The target is the U6 snRNA-associated Sm-like protein LSm8 from Blastocystis hominis.

Target sequence: MAEELGKMMNKKVVILTNDGRTFTGMLRGVDQVTNLILEDVEERIFSQTEPMRVEKYDVYLFRGDDTSLIGLYSEEKDGQVNWSEVRADPVGPITHYSCLFKQSILHY

Starting nanobody, numbered sequentially along the chain: QVQLVESGGGSVQAGGSLRLSCAASGSTSSINFMGWFRQAPGKEREGVAALFTRFDLKYYANSVKGRFTVSLDNAKNTVYLQMNSLKPEDTALYYCAATTSGAAKLLNVGSVDYWGQGTQVTVSA

Folding the sequences together gives this model.
């Protein structure tokens, strides 16, 4: 786990939390219990009735025990999705997070 | 239940330096960010500098970059603001601030959970 996270340092990543929320941001720190600190963070908030919206944060601490997945962000894959047409549950199982990852996903 | 006590304010001529201190007490293990805001007369409170208490990550307002340095002494739960090359426009009441949330819009008043009472900094021409 720690070695793979080290390869993601200072790169844009995608995070899925245990409660199904999806975030992108720049990985700036990892501690010994795999808490993560990200900068320039965007939360993607889905709706069954409205287009996906983005909430922005300058910094976000992700607890290791609240994190389900982390992987490198893919601008290419992200750009292939028409997010204005996506409708999905706001929390819980996320069907579209895989469209943001570059290649490999770390499962917590 | 966090208490913040500032010190180190005072009067100085332009070009001078001051060092502000803020001692945190109470439930300090819950603090994720500490920092400094300031409010000049007739103006809104604005962010000056902040740091993340668990990592070496520091943030500055553009107006103070290169002149001010924020730092933390974890053993004393004390954050410092070293202010160099002071200008009359730096004159303000300086507040220590702490945020217990893990998520923040940095240098934003709305993200602050705890405030100190403030320490006056006056810079004369």
């Amino acid at each position: 786990m720690a070695e793979e996270l080290g390869k993601m340092m200072n790169k844009k990543v995608v995070i899925l939390t245990n409660d199904g929320r999806t975030f992108t941001g720049m990985l700036r720190g990892v501690d010994q219990v795999t808490n993560l600190i990200l900068e320039d963070v965007e939360e993607r908030i889905f709706s069954q009735t409205e287009p996906m919206r983005v909430e922005k944060y300058d910094v976000y601490l992700f607890r290791g025990d609240d994190t389900s997945l982390i992987g490198l962000y893919s601008e290419e894959k992200d750009g292939q999705v028409n997010w204005s047409e996506v409708r999905a549950d706001p929390v819980g199982p996320i069907t579209h997070y895989s469209c943001l990852f570059k290649q490999s996903i770390l499962h917590y | 239940q966090v208490q913040l006590v500032e010190s180190g304010g005072g009067s100085v001529q332009a070009g001078g330096s001051l060092r502000l201190s803020c001692a945190a007490s109470g439930s300090t293990s819950s603090i994720n960010f500490m920092g400094w805001f300031r409010q000049a007369p007739g103006k809104e409170r604005e962010g000056v500098a902040a740091l993340f208490t668990r990592f070496d990550l520091k943030y500055y307002a553009n107006s103070v970059k290169g002149r001010f340095t924020v730092s933390l002494d974890n053993a004393k739960n004390t954050v410092y603001l070293q202010m160099n090359s002071l200008k009359p426009e730096d004159t303000a009441l300086y507040y220590c601030a702490a945020t217990t949330s893990g998520a923040a819009k940095l240098l934003n008043v709305g993200s602050v959970d705890y405030w100190g009472q403030g320490t006056q900094v006056t810079v004369s021409a």

All structures and binding outcomes here are computed predictions, not measurements.

The first variant changes A to S at position 103, in the binder's CDR3, where the alanine rests against target Y57 and Y60. The variant shows unchanged predicted binding. Serine meets the same tyrosines, and its hydroxyl appears to add nothing. The starting sequence remains the working design.

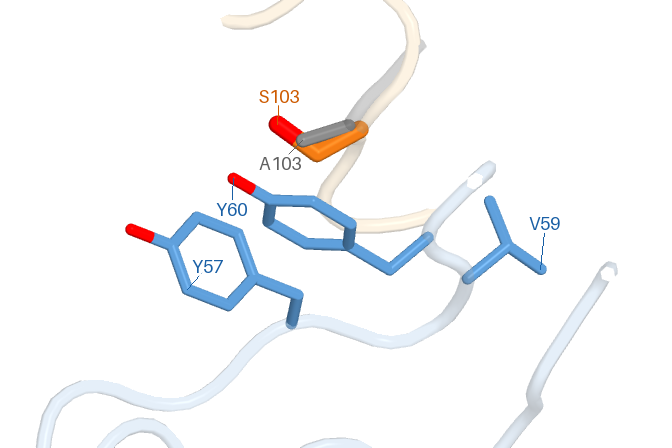
A to S at binder position 103 beside target Y57, V59 and Y60, with the old side chain gray, the new one orange and target residues blue. Dashes in these pictures mark polar contacts in a single prediction; the text counts only contacts that most of the models share.

Two CDR1 mutations come together: N to K at position 32 and F to Y at position 33. Binder N32 only grazes target L61, while F33 lies against target V59. The mutant should bind less avidly than the working design, and is dropped. The model cannot place it on the target with confidence, so there are no new contacts to read. A charge or a hydroxyl may sit badly beside these hydrophobic residues, but neither mutation can be singled out.

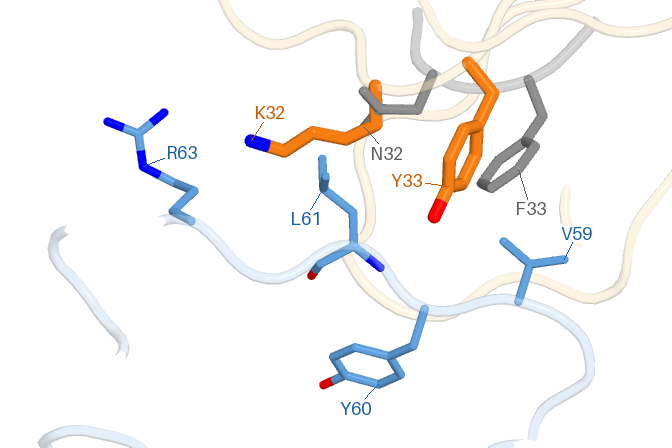
N to K at position 32 and F to Y at position 33, near target V59, Y60, L61 and R63.

In CDR3, K to I at position 105 replaces a lysine that forms a salt bridge with target E55. The mutation leaves an equally good binder in the prediction, and is not kept. Isoleucine gives up the bridge and only brushes target D58, which suggests the charge pair contributes little.

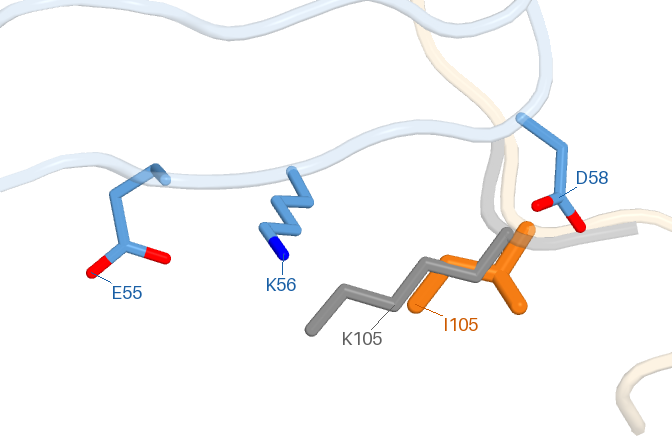
K to I at position 105, with target E55, K56 and D58.

The next variant pairs F to W at position 33 with G to M at position 102. Binder F33 contacts target V59, and G102, in CDR3, makes a backbone-to-backbone hydrogen bond with target L61. For this pair, the model expects binding to hold, and the working design stays. W33 finds no stable contact, while M102 keeps the backbone bond and lies along target Y60, L61 and R63. Binder N32 and F55 pick up target L61, binder F52 shifts from L61 to V59, and the E55 salt bridge disappears. Gains and losses may cancel.

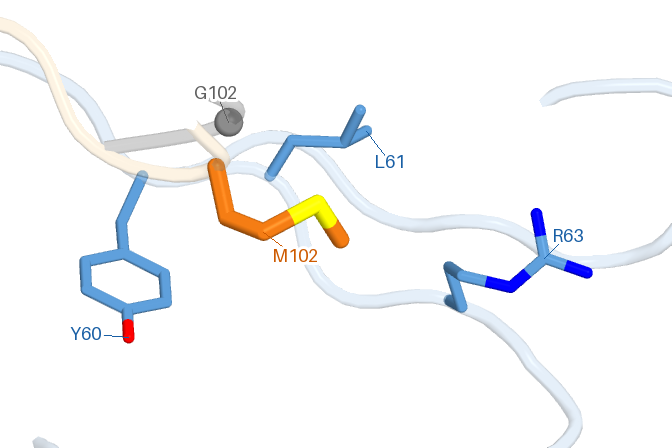
G to M at position 102, with target Y60, L61 and R63.

A to W at position 103 puts a large ring system where the binder's alanine meets target Y57 and Y60. For predicted binding, the mutation is neutral, and it is set aside. Tryptophan touches the same tyrosines, and binder K105 loses its salt bridge. Since alanine, serine and tryptophan fare alike, this position probably has room to spare but little to gain from filling it.

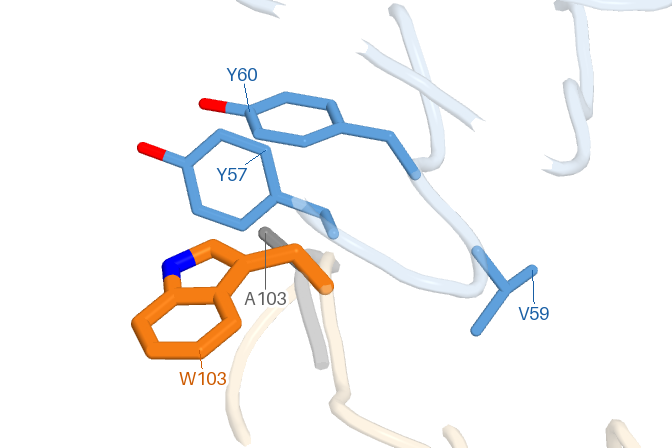
A to W at position 103, with target Y57, V59 and Y60.

V to P at position 109 alters a CDR3 residue with no lasting contact with the target. Against the working design, binding is predicted to be unchanged, so valine stays. Proline makes no contact either, and the loop seems to accept its restricted backbone.

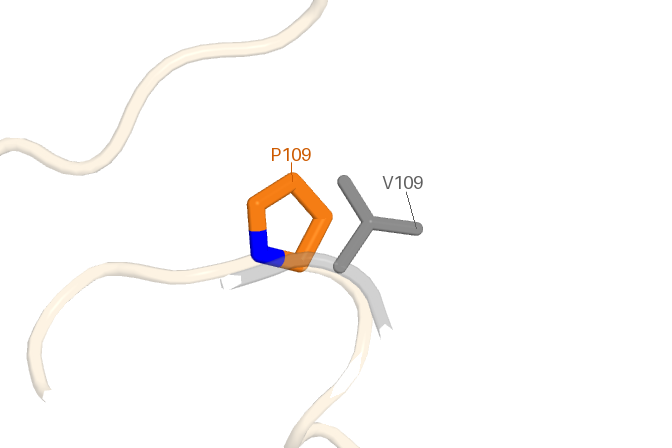
V to P at position 109, with no target residue close enough to draw.

G to Y at position 102 adds an aromatic side chain to the binder residue whose backbone pairs with target L61. The variant shows about the same computed binding and is not adopted. Tyrosine preserves the backbone bond and leans on target L61 and R63, so added contact here does not automatically bring a benefit.

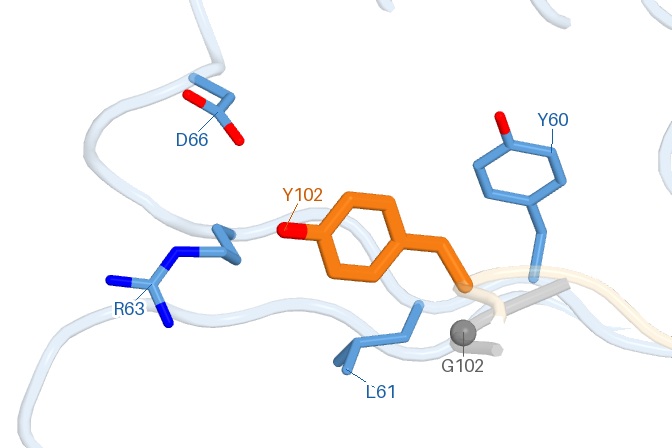
G to Y at position 102, with target Y60, L61, R63 and D66.

G to Q at position 102 gives that same glycine, bonded to the backbone of target L61, a flexible polar side chain. This mutant should bind more avidly, and it becomes the working design. Glutamine keeps the backbone pairing, lies against target Y60, and adds a side-chain hydrogen bond to the L61 backbone. The gain comes despite the loss of the salt bridge from binder K105. A flexible side chain may fit along this target strand better than tyrosine's ring; if so, the earlier methionine's benefit could have been masked by the accompanying W33.

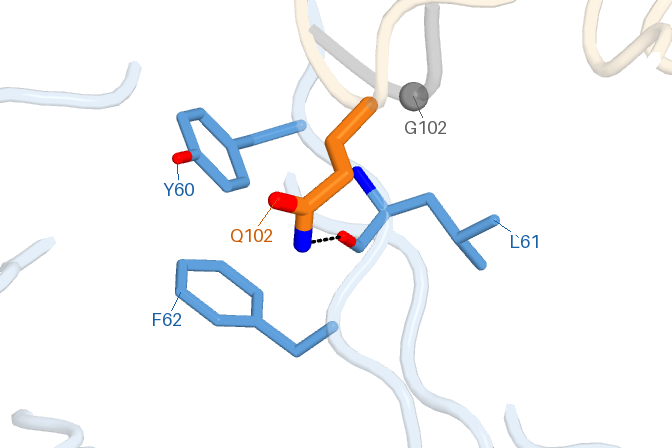
G to Q at position 102, with target Y60, L61 and F62.

Y to W at position 59, in CDR2, arrives with K to N at position 105. Binder Y59 lies against target E39 and hydrogen-bonds to it, while K105 now only skims target K56 and D58. The pair leaves a stronger predicted binder, and both mutations are carried forward. W59 retains the E39 contacts and also reaches target V59, and N105 hydrogen-bonds to the backbone of target D58. Binder F33 gains contact with target I37, and binder L57 with target R28. Tryptophan's wider hydrophobic face and asparagine's short reach to the backbone are both plausible causes, and this variant does not separate them.

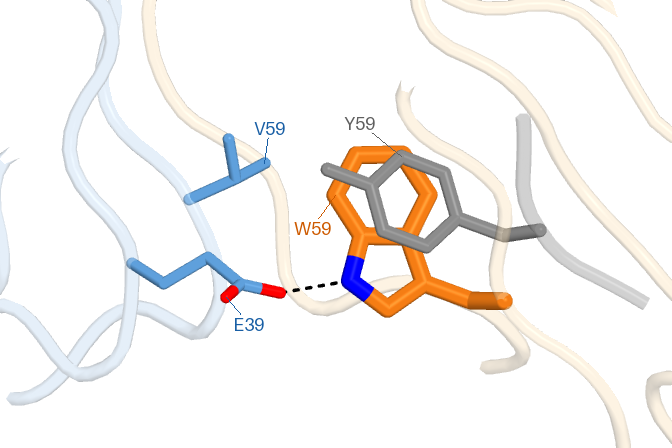
Y to W at position 59, with target E39 and V59.

F to S at position 52 removes a CDR2 ring that sits on target I37 and L61. Here the model expects binding to rise, and the serine joins the working design. S52 itself hardly reaches I37, but binder N32 and F33 now contact target L61, and binder F55 extends to target L36. Binder W59 stops packing against E39 while keeping its hydrogen bond. The likely explanation is that the phenylalanine crowded its neighbours, which settle more closely onto the target without it.

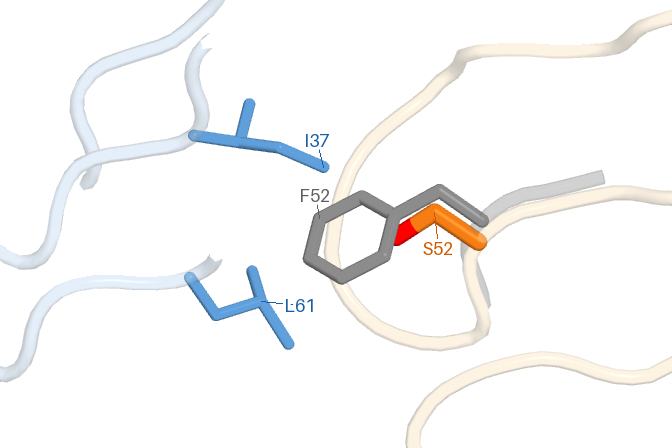
F to S at position 52, with target I37 and L61.

The next variant combines N to K at position 105 with L to I at position 106. Both binder residues touch target D58, N105 through a hydrogen bond to its backbone and L106 through a bond from its own backbone; L106 also covers target V59. For modelled binding, the combination is neutral, and neither mutation is kept. I106 reproduces the leucine's contacts, while K105 still touches D58 without the hydrogen bond. That bond seems dispensable, hinting that W59 mattered more in the earlier pair, though no variant tests it alone.

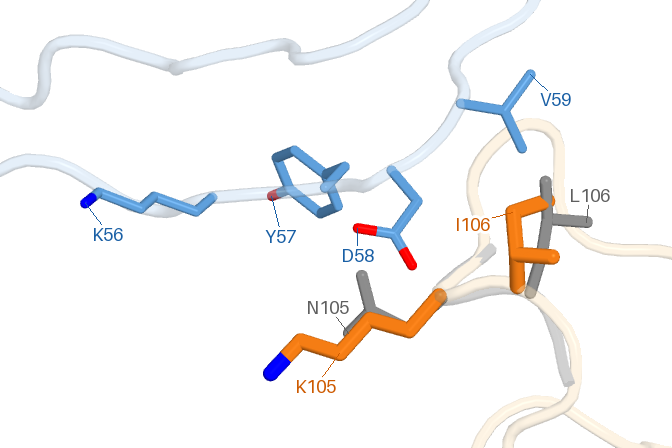
N to K at position 105 and L to I at position 106, with target K56, Y57, D58 and V59.

W to R at position 59 and L to K at position 106 introduce positive charges. The outgoing residues both touch target V59, and they hydrogen-bond to target E39 and D58, respectively. Against the working design, this is predicted to be a poorer binder, and it is dropped. R59 forms salt bridges with E39 and D58, and K106 keeps its backbone bond, but neither covers V59. Binder L57 moves from target R28 toward E39 and V59, and binder F33 loses target L61. Salt bridges, which must compete with water, probably fail to repay the lost hydrophobic packing, although the cost cannot be assigned to one mutation.

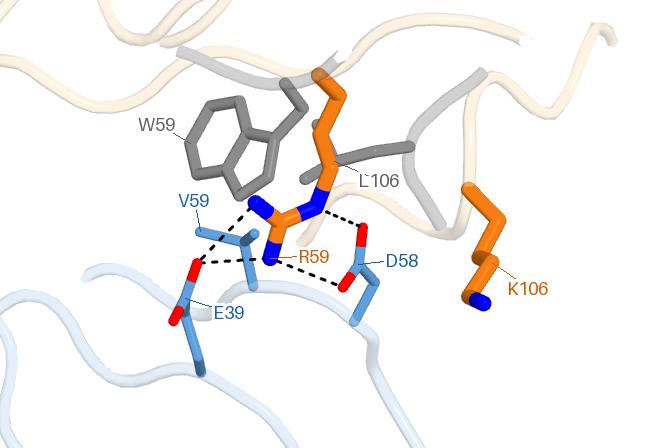
W to R at position 59 and L to K at position 106, with target E39, D58 and V59.

Q to R at position 102 replaces the glutamine that lies along target Y60 and L61 and bonds to the L61 backbone. The variant shows unchanged predicted binding, so glutamine stays. Arginine retains the packing and the backbone pairing, and trades the side-chain hydrogen bond for a salt bridge with target D66. Again a new charge pair brings no evident net gain.

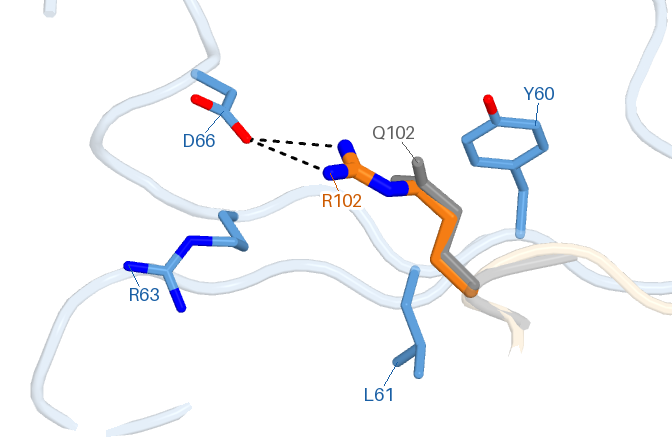
Q to R at position 102, with target Y60, L61, R63 and D66.

Q to M at position 102 removes the amide with which the binder's side chain bonds to target L61. The mutant should bind just as the working design does, and is not adopted. Methionine keeps the backbone pairing and rests on target L61 and R63. Glutamine's extra hydrogen bond therefore looks unnecessary. What glutamine, arginine and methionine share is a long, flexible side chain, which may be what this position rewards.

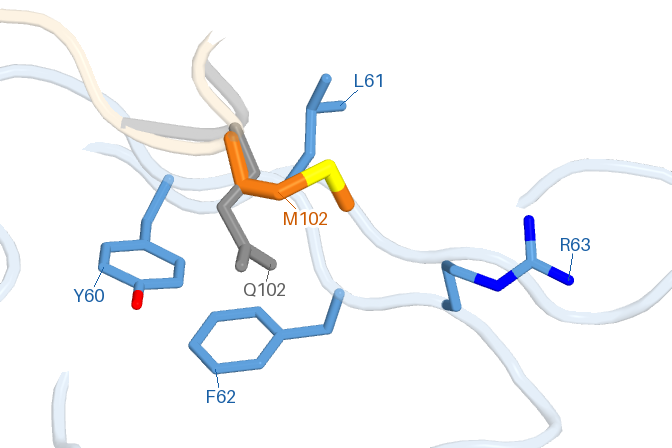
Q to M at position 102, with target Y60, L61, F62 and R63.

G to S at position 110 changes a CDR3 residue that has no persistent target contact. It leaves an equally good predicted binder, and glycine stays. Serine also remains clear of the target, and a new contact between binder R54 and target L61 makes no apparent difference.

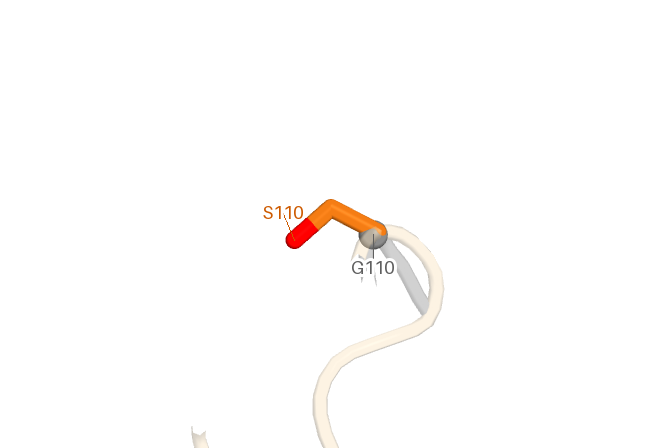
G to S at position 110, with no target residue close enough to draw.

F to N at position 55 replaces a CDR2 ring that spreads across target G29, V30, D31, N35, L36, I37 and L61. For this mutation, the model expects binding to fall sharply, and it is discarded. No reliable bound arrangement emerges. A small polar amide presumably cannot cover this broad, partly hydrophobic surface, which points to F55 as an anchor of the interface.

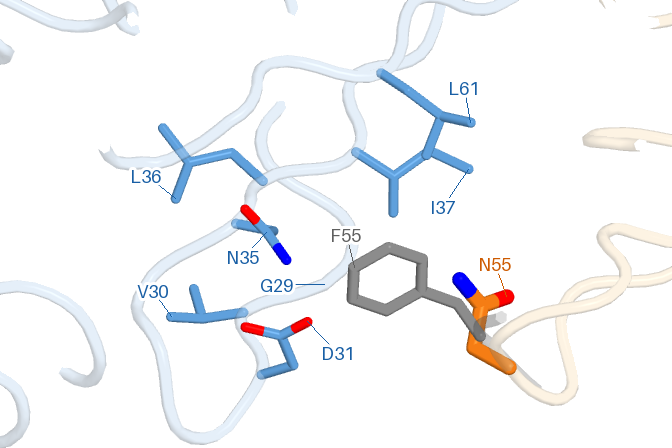
F to N at position 55, overlaid on the working design's pose, with target G29, V30, D31, N35, L36, I37 and L61.

S to Y at position 52 is combined with F to P at position 55. Binder S52 only just meets target I37, while F55 covers the patch around target G29, I37 and L61. For predicted binding, the pair is strongly detrimental, and neither mutation is kept. Y52 hydrogen-bonds to target D31 and contacts I37 and L61, and binder R54 also reaches D31, but P55 makes only a glancing contact there. Binder F33 loses L61, and the backbone bonds from binder A104 and L106 to target D58 are gone. Losing the anchor and restoring bulk at 52 could both contribute, with effects that seem to spread to CDR3.

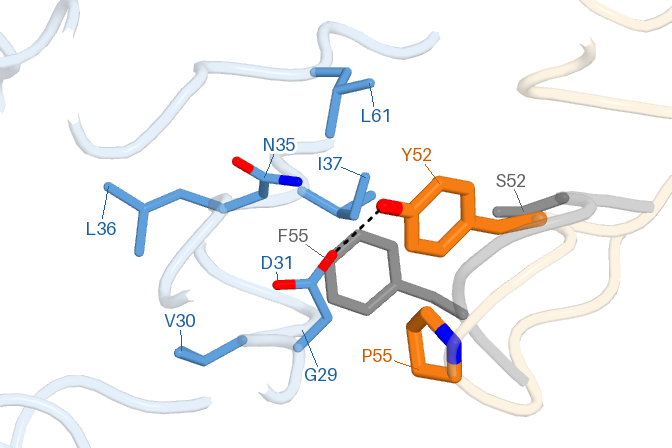
S to Y at position 52 and F to P at position 55, with target G29, V30, D31, N35, L36, I37 and L61.

F to W at position 55 comes with L to V at position 57. Binder F55 occupies the same broad patch, and binder L57 lies beside it on target R28 and I37. Against the working design, the result is predicted to be a far poorer binder, and it is dropped. W55 keeps most of the ring's contacts but loses target V30. The shorter V57 leaves R28 and I37 and scarcely touches target E39, which binder W59 packs against again. A poor fit for the larger ring or the loss of leucine's reach could be responsible, though the contacts do not fully explain so large a fall.

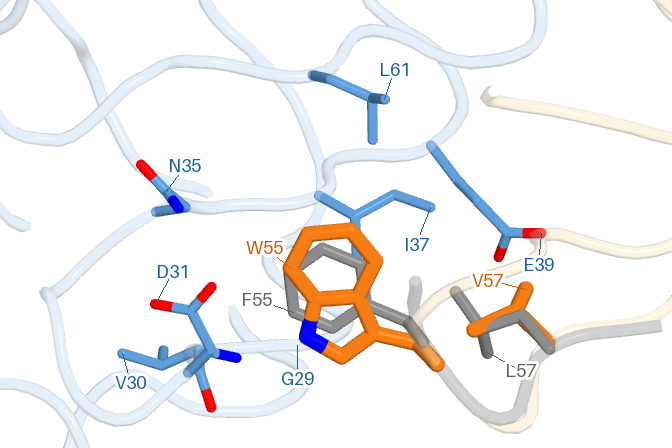
F to W at position 55 and L to V at position 57, with target G29, V30, D31, N35, I37, E39 and L61.

The best design overall carries F to S at position 52, Y to W at position 59, G to Q at position 102 and K to N at position 105. It is predicted to bind far better than the starting nanobody, with a confidently modelled interface.

Final sequence: QVQLVESGGGSVQAGGSLRLSCAASGSTSSINFMGWFRQAPGKEREGVAALSTRFDLKWYANSVKGRFTVSLDNAKNTVYLQMNSLKPEDTALYYCAATTSQAANLLNVGSVDYWGQGTQVTVSA

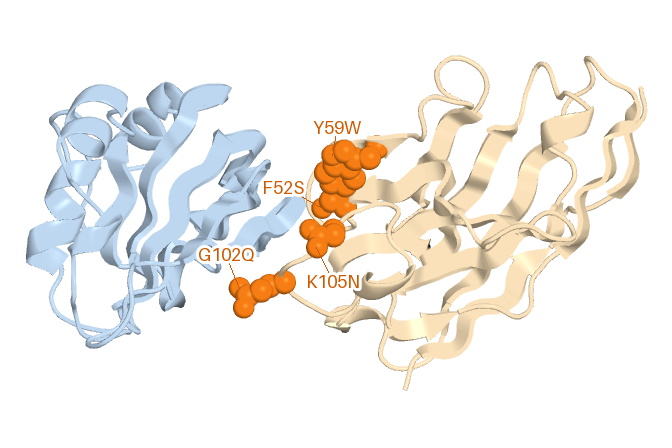
The whole final complex, with the target pale blue, the binder pale orange and side chains that differ from the start as orange spheres.

The predictions favor a binder that covers the target's strand surface around I37, V59 and L61 with hydrophobic side chains and pairs its CDR3 backbone with target D58, V59 and L61. Binder F55 has the clearest case for being kept, since every variant that replaces it fares far worse. Around it, the favored arrangement has a small residue at 52, leucine at 57, and N32 and F33 in CDR1. Tryptophan at 59 can both hydrogen-bond to target E39 and cover target V59, while leucine or isoleucine at 106 also covers V59.

Binder positions 102, 104 and 106 supply the backbone hydrogen bonds. At 102 the predictions favor a long, flexible side chain such as glutamine, arginine or methionine, while 103, 105, 109 and 110 tolerate the substitutions tried. They argue against shrinking the ring at 55, crowding position 52, adding a charge and a hydroxyl together at 32 and 33, and trading the hydrophobic cover on target V59 for salt bridges.